Engineer: How does a small helical binder grip a site where greasy methionine, phenylalanine and leucine side chains sit among glycine backbones and scattered charges? The target is a DUF3617 family protein from unclassified Gammaproteobacteria, possibly just one domain of it, and the binder has 69 residues.

Target: MMKKSLLGATFLLAANLAWADAVITLPTQGFVDPCQSAQGAWSGRGRVTTEIMGMPIDCVYHGEAQVPYIAESGELSMDIQMTKESGFCPEGKSFSVHGTCRNGKLHLEVEDANINGTVSADGRSADLSGTVGVDVLGQYVIANIESMHLRKK

Starting binder: SDQDERLRAFIRSLTPEEKRQALAFYYRVIEKFGLDPDVDYEEIDGMPEDERLFIMFRELIRKYEEAQQ

Predicted structure:
Amino acid sequence: MMKKSLLGATFLLAANLAWADAVITLPTQGFVDPCQSAQGAWSGRGRVTTEIMGMPIDCVYHGEAQVPYIAESGELSMDIQMTKESGFCPEGKSFSVHGTCRNGKLHLEVEDANINGTVSADGRSADLSGTVGVDVLGQYVIANIESMHLRKK
Amino acid sequence: SDQDERLRAFIRSLTPEEKRQALAFYYRVIEKFGLDPDVDYEEIDGMPEDERLFIMFRELIRKYEEAQQ
């Protein structure tokens, strides 16, 4: 009962404090670019295809990637090791690529590989695809990385 | 040749199961394109498997490339 007057004043103060807290203490919730979690070690598995003598060749590879550093600009490098899991396929290849990752979008444009992909919103998985040069049956051909699913270690 | 050495290296890298897959691939290419590689199968039958596969694929590749011209 005396609570009405006190409640009214408390309500006004609480409303101001609650509003001030909401305004002042509202977190500066930015959307964090998941690319900024790219630094570190990644591993995964992917499917690589090519064609030789008019016949498809379709193989599964284990992939390892090391990202030593990513700039605030999104520029990065990646050291990639691909090893064959099984199949009538090349042994695999190790190479380094350079490019960018911005807004969850990865583009790696270098020498003998062209790789694109997306980094998940939580920054802990990525899906890659692209092209890479490989030797099959003594012929150097361009292979397609159909899907490479990576997880952060 | 450089291509021959790369073909030998590729064959050496295969497991026994993958060599069976390579042989199946060889005959699928022959069937698809009607090729007749210049291979004396009785002559190579006594050779080690890697050498047989090398000769077979070398001649298959040559015939395939001729057919594409």

Analyst: It has to cover nonpolar surface while giving nearby polar groups a partner. Every structure and outcome here is computed, and none is measured. Each step makes substitutions in the template, meaning the best binder so far.

Engineer: Would you expect Ala24Val, in helix 2, to loosen the binder's hold?

Analyst: No, the predicted hold is about the same, so the starting binder remains the template. Neither alanine nor the bulkier valine makes steady contact with the target.

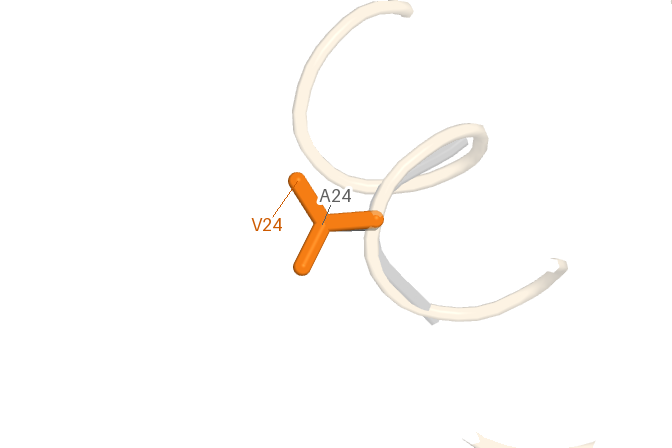
Ala24Val, with no target residue near enough to draw; close-ups show old side chains in gray, new ones in orange and target residues in blue. Here and below, any dashes link polar atoms that lie close in one sampled model; the text goes by what most predictions agree on, which may be fewer bonds.

Engineer: Is Thr15Ser/Phe33His/Glu65Tyr an upgrade?

Analyst: Yes, it's a predicted upgrade and becomes the template. In helix 2, Phe33 rests against target Gly54, whereas His33 hydrogen-bonds to the backbone of target Met53. In helix 4, Glu65 only grazes target Gln139, while Tyr65 packs against it and hydrogen-bonds. Loop position 15 stays off the interface. The new polar pairings may outweigh a lost bond from binder Tyr64 to target Gly54, though no single substitution can claim the gain.

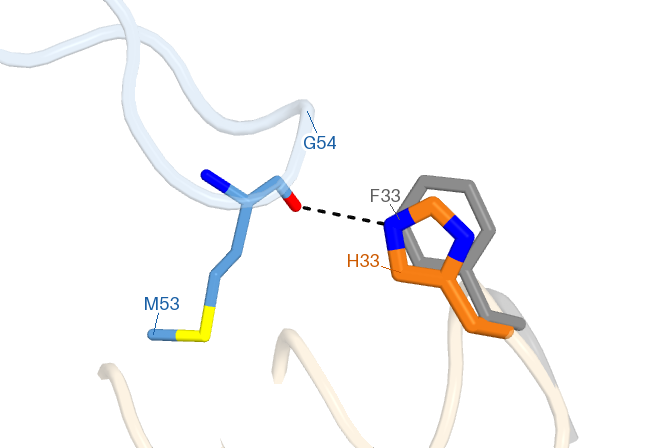
Phe33His beside target Met53 and Gly54.

Engineer: Does Leu14Val/Ala22Phe/Arg28Gln leave binding intact?

Analyst: No, modelled binding is impaired. Leu14, in a binder loop, leans on target Phe88, and the shorter valine falls away from it. In helix 2, Phe22 still meets that ring and Gln28 still meets target Met55. Poorer cover for Phe88 is one plausible cause.

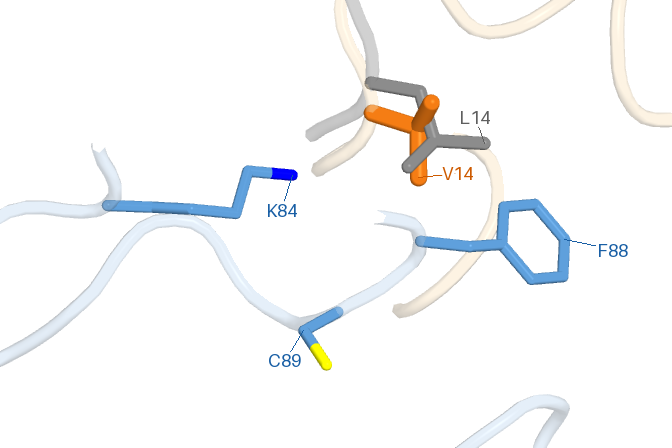
Leu14Val with target Lys84, Phe88 and Cys89.

Engineer: Would Glu18Asp/His33Phe/Tyr65Arg loosen the hold?

Analyst: Yes, it's predicted to loosen. Asp18, in helix 2, keeps the salt bridge to target Lys84 but, being shorter, stops packing against that lysine and Gly87. Phe33 cannot hydrogen-bond to the target backbone, and Arg65 only brushes target Gln139. Any of these losses could contribute.

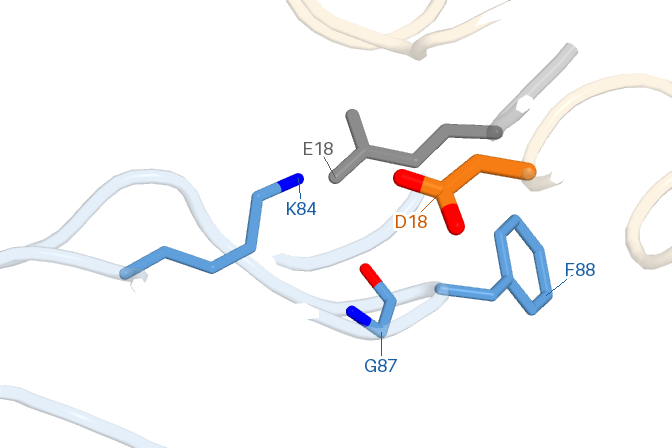
Glu18Asp with target Lys84, Gly87 and Phe88.

Engineer: Does Ser13Thr/Phe25Trp/His33Met improve on the template?

Analyst: No, it's a computed downgrade. Phe25, in helix 2, lies against target Ile52, Met55, Ile57 and Phe88. Tryptophan also reaches Met53 and Leu137 and bonds to the Pro56 backbone, while Thr13 settles against target Glu91. However, Met33 gives up histidine's hydrogen bond, and binder Val29 leaves target Met53. Broader contact need not mean a better fit.

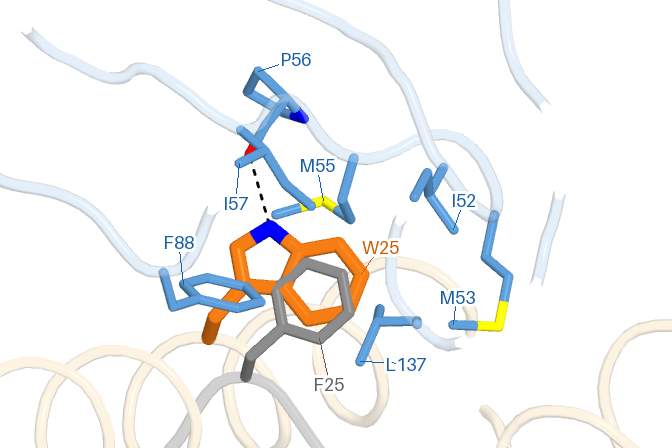
Phe25Trp among target Ile52, Met53, Met55, Pro56, Ile57, Phe88 and Leu137.

Engineer: Does Ala24Val, made on the current template, leave binding intact?

Analyst: Yes, and this time predicted binding improves, so Val24 is carried forward. It still has no steady target partner, so the contacts don't explain the gain. A substitution's effect can depend on the sequence around it.

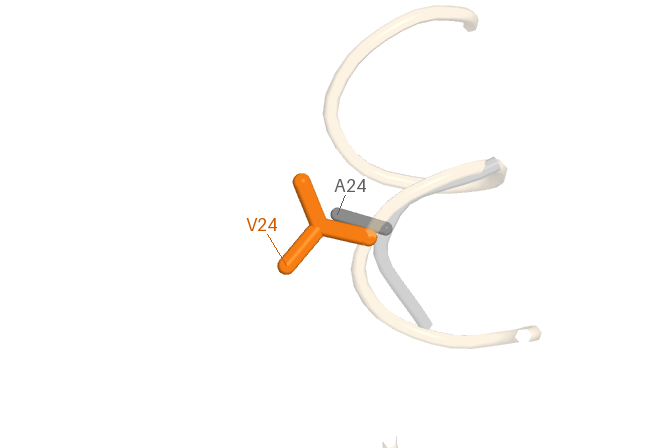
Ala24Val, with no target residue close enough to show.

Engineer: Would you expect Phe10Ala/Phe25Ile/Arg28Gly to weaken the grip?

Analyst: Yes, the modelled grip is far weaker. Phe10, in helix 1, spans target Phe88, Cys89, Pro90, Val136 and Leu137, while alanine reaches only Leu137. Ile25 loses target Ile52 and Ile57, and Gly28 scarcely meets target Met55. Removing both rings probably leaves the nonpolar surface poorly covered.

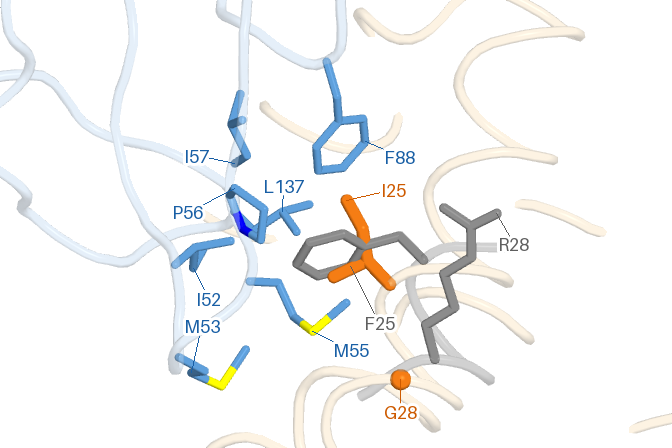
Phe25Ile and Arg28Gly near target Ile52, Met53, Met55, Ile57, Phe88 and Leu137.

Engineer: Is Gln3Val/Arg6Gln/Arg28Lys an upgrade?

Analyst: No, it's a predicted downgrade. Arg6, in helix 1, forms a salt bridge with target Asp135 and bonds to the Gly138 backbone. Neutral Gln6 does neither and, like Val3, merely skims target Leu137. Lys28 keeps its contact with target Met55. Binder Phe10 also loses target Val136, and binder Phe57 loses Leu137, so disturbed packing may matter as well as charge.

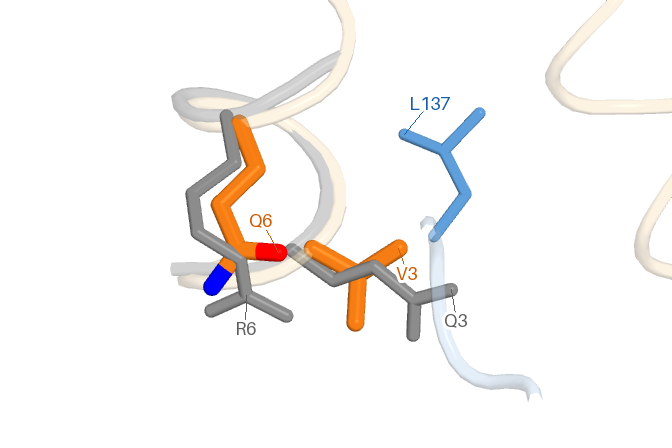
Arg6Gln and Gln3Val near target Leu137, with the old binder laid onto the new pose.

Engineer: Does Phe10Leu alone preserve binding?

Analyst: No, computed binding suffers badly. Leucine retains target Leu137 but loses Phe88, Cys89, Pro90 and Val136, and binder Arg6 parts from target Gly138. As a lone substitution, it shows that being hydrophobic is not enough here. The reach and flat shape of phenylalanine appear to let it bridge these stretches of the target.

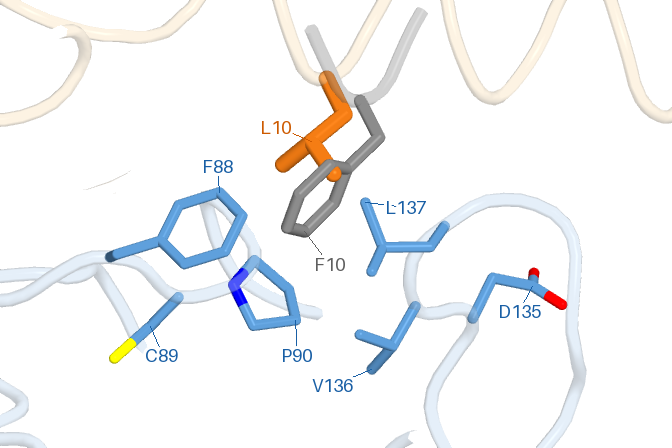
Phe10Leu with target Phe88, Cys89, Pro90, Asp135, Val136 and Leu137.

Engineer: Would Ser13Asn/Leu14Trp/Tyr64Val loosen the hold?

Analyst: Yes, it's predicted to loosen greatly. Asn13 loses serine's faint touch on target Lys84 and Glu91. Trp14 still meets target Phe88, and Val64, in helix 4, still meets target Met53, though binder Arg6 comes away from target Gly138. The changes in bulk may upset the fit, but the contacts don't account for so large a drop.

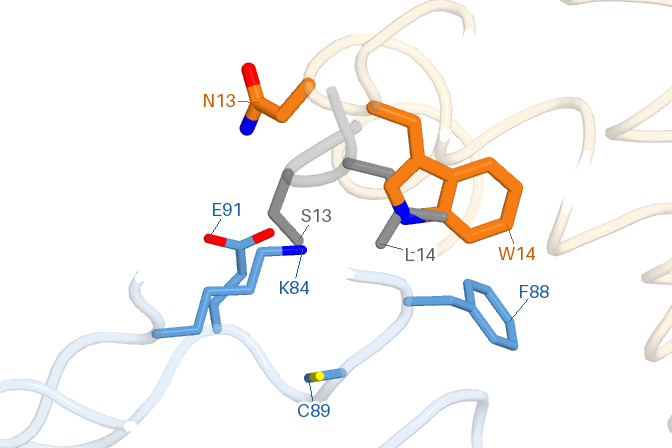
Leu14Trp and Ser13Asn near target Lys84, Phe88, Cys89 and Glu91.

Engineer: Is Ile61Leu better than the template?

Analyst: No, it's a sideways move in the predictions and isn't kept. Both isomers pack against target Met53 from helix 4, and leucine adds target Gln139 without evident benefit. Either branching pattern seems to suit the flexible methionine.

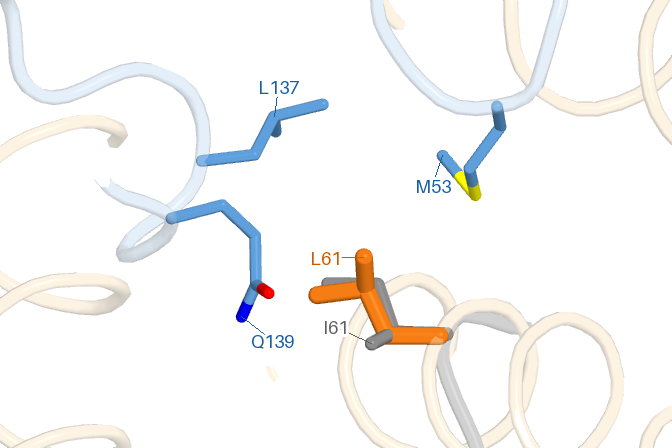
Ile61Leu with target Met53, Leu137 and Gln139.

Engineer: Does Phe10Ile/Lys32Arg/Met47Leu leave binding intact?

Analyst: No, predicted binding is severely impaired. Ile10 keeps only target Leu137, and binder Arg6 loses its salt bridge and backbone bond. Arg32 adds packing against target Gly54 and Met55, while loop position 47 stays clear of the target. The resemblance to Phe10Leu points to the missing ring.

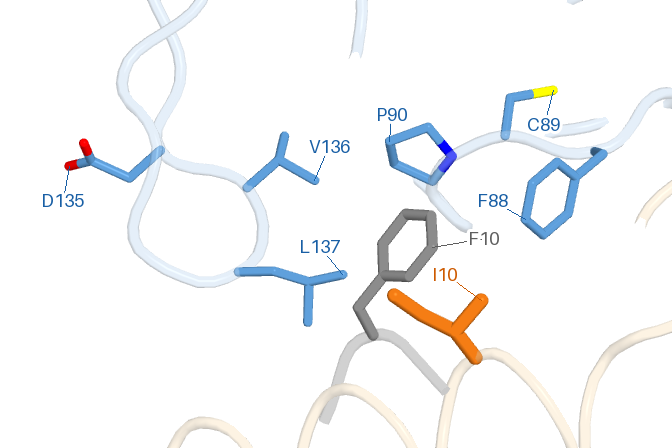
Phe10Ile with target Phe88, Cys89, Pro90, Asp135, Val136 and Leu137.

Engineer: Would you expect Arg6Lys/Phe25Tyr/Tyr65Leu to loosen the hold?

Analyst: Yes, the modelled hold is much looser. Lys6 keeps the positive charge yet finds no steady partner. Tyr25 trades packing against target Ile52 for a bond to its backbone, bringing a hydroxyl into greasy surroundings. Leu65 cannot hydrogen-bond to target Gln139. These effects can't be separated here.

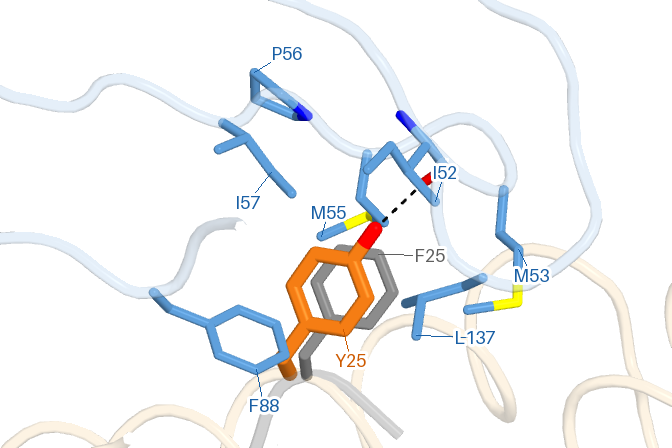
Phe25Tyr among target Ile52, Met53, Met55, Ile57, Phe88 and Leu137.

Engineer: Is Lys32Arg by itself an upgrade?

Analyst: No, predicted binding is about level, and the template stays. From helix 2, both side chains donate a hydrogen bond to the backbone of target Gly54, and arginine's extra packing against Gly54 and Met55 brings no clear gain. That makes it an unlikely culprit in the earlier combination with Phe10Ile.

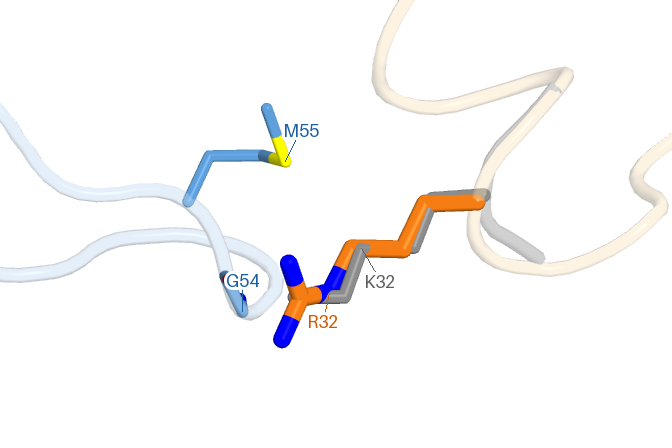
Lys32Arg beside target Gly54 and Met55.

Engineer: Does binding survive Phe10Tyr/Leu14Ser/Val29Ile?

Analyst: No, it's far worse in the model. Tyr10 meets target Asp135, Val136 and Leu137 but abandons Phe88, Cys89 and Pro90. Ser14 also leaves Phe88, while Ile29 retains target Met53 and Met55. The hydroxyl may redirect the ring, so aromatic character alone may not suffice, though losing Leu14 clouds that inference.

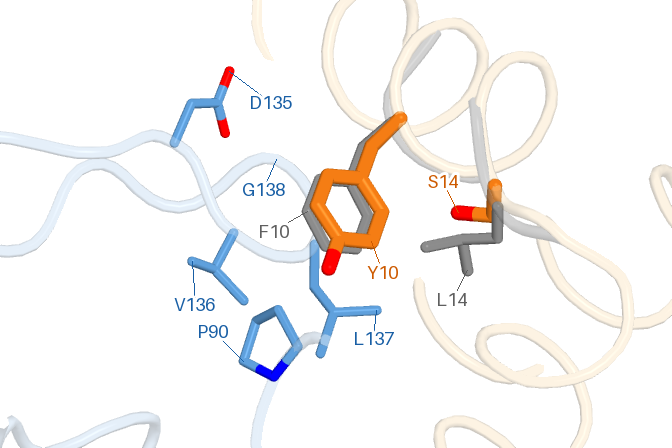
Phe10Tyr and Leu14Ser near target Pro90, Asp135, Val136, Leu137 and Gly138, with the old binder laid onto the new pose.

Engineer: Would Gln21Leu loosen the hold?

Analyst: No, the predicted hold is essentially unchanged, and the template keeps glutamine. Gln21, in helix 2, hydrogen-bonds to the backbone of target Phe88, whereas leucine only grazes that residue. The bond looks dispensable, perhaps because water can supply it equally well.

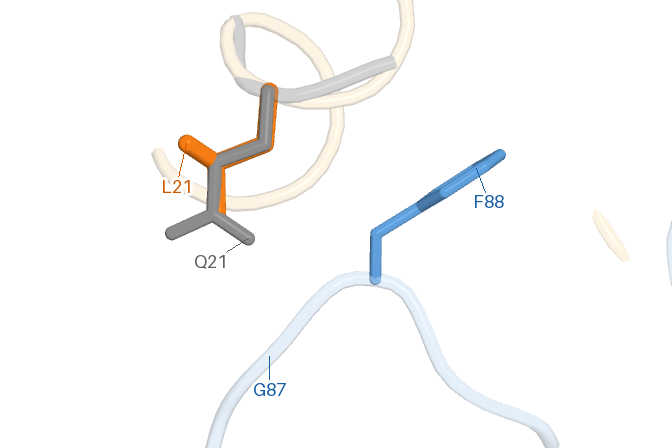
Gln21Leu beside target Gly87 and Phe88.

Engineer: Is Gln21Lys an upgrade?

Analyst: No, it's a computed downgrade. Lys21 makes no steady target contact. Since leucine loses the same bond harmlessly, the positive charge is the likelier problem, possibly because target Lys84 lies in this region.

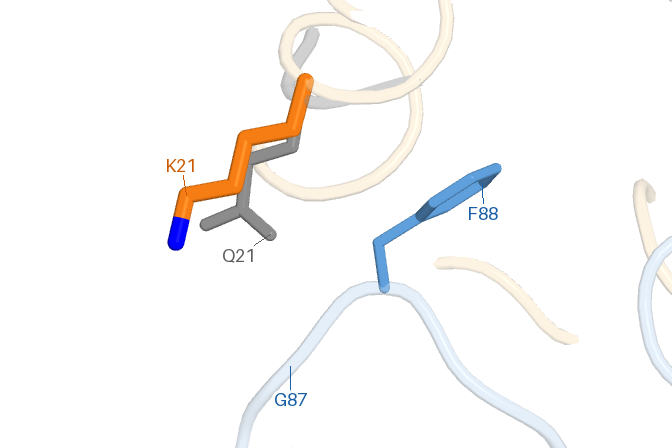
Gln21Lys beside target Gly87 and Phe88.

Engineer: Does Tyr27Asp/Arg28Gly/Tyr65Asp leave binding intact?

Analyst: Yes, and predicted binding improves, making this the new template. Position 27, in helix 2, stays off the target, Gly28 nearly lets go of target Met55, and Asp65 keeps the hydrogen bond to target Gln139 without tyrosine's packing. Binder Phe25 gains target Leu137 and His33 packs against target Met53, while Arg6 loses its salt bridge and backbone bond. Snugger central packing or the more negative charge might help, but no substitution is isolated.

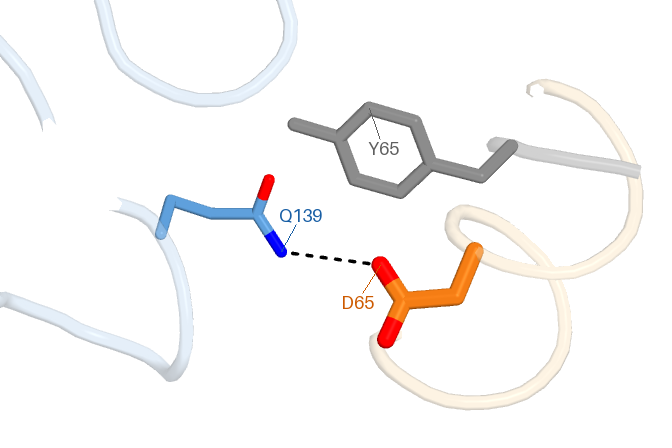
Tyr65Asp beside target Gln139.

Engineer: Which design comes out best overall?

Analyst: That last template, predicted to bind far better than the start, with a confidently modelled interface. Relative to the starting binder, it carries Thr15Ser/Ala24Val/Tyr27Asp/Arg28Gly/Phe33His/Glu65Asp.

Final binder: SDQDERLRAFIRSLSPEEKRQALVFYDGVIEKHGLDPDVDYEEIDGMPEDERLFIMFRELIRKYDEAQQ

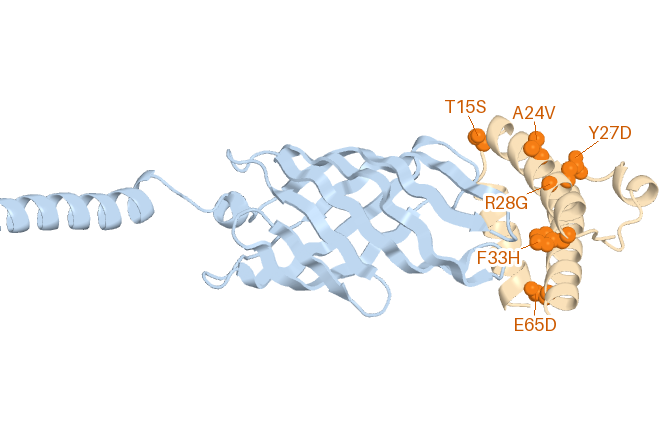
The final complex, with the target in pale blue, the binder in pale orange and side chains that differ from the start as orange spheres.

Engineer: What does this target want from a binder?

Analyst: The predictions favor a nonpolar center, above all Phe10 bridging target Phe88, Cys89, Pro90, Val136 and Leu137. They also favor Phe25 over the target's Ile52 to Ile57 stretch and Leu14 against Phe88, though those positions change only in combinations. Binder Val29, Phe57, Ile61 and Tyr64 complete the cover over target Met53, Met55 and Leu137.

Around that center, they favor polar partners: Glu18 for target Lys84, His33 for the target Met53 backbone, and tyrosine or aspartate at 65 for target Gln139. Binder position 32 accepts lysine or arginine, and 61 accepts isoleucine or leucine. The best design manages without Arg28 or the Arg6 salt bridge, although both variants replacing Arg6 fare worse. The clearest things to avoid are replacing Phe10, even with another hydrophobic residue, and putting lysine at 21.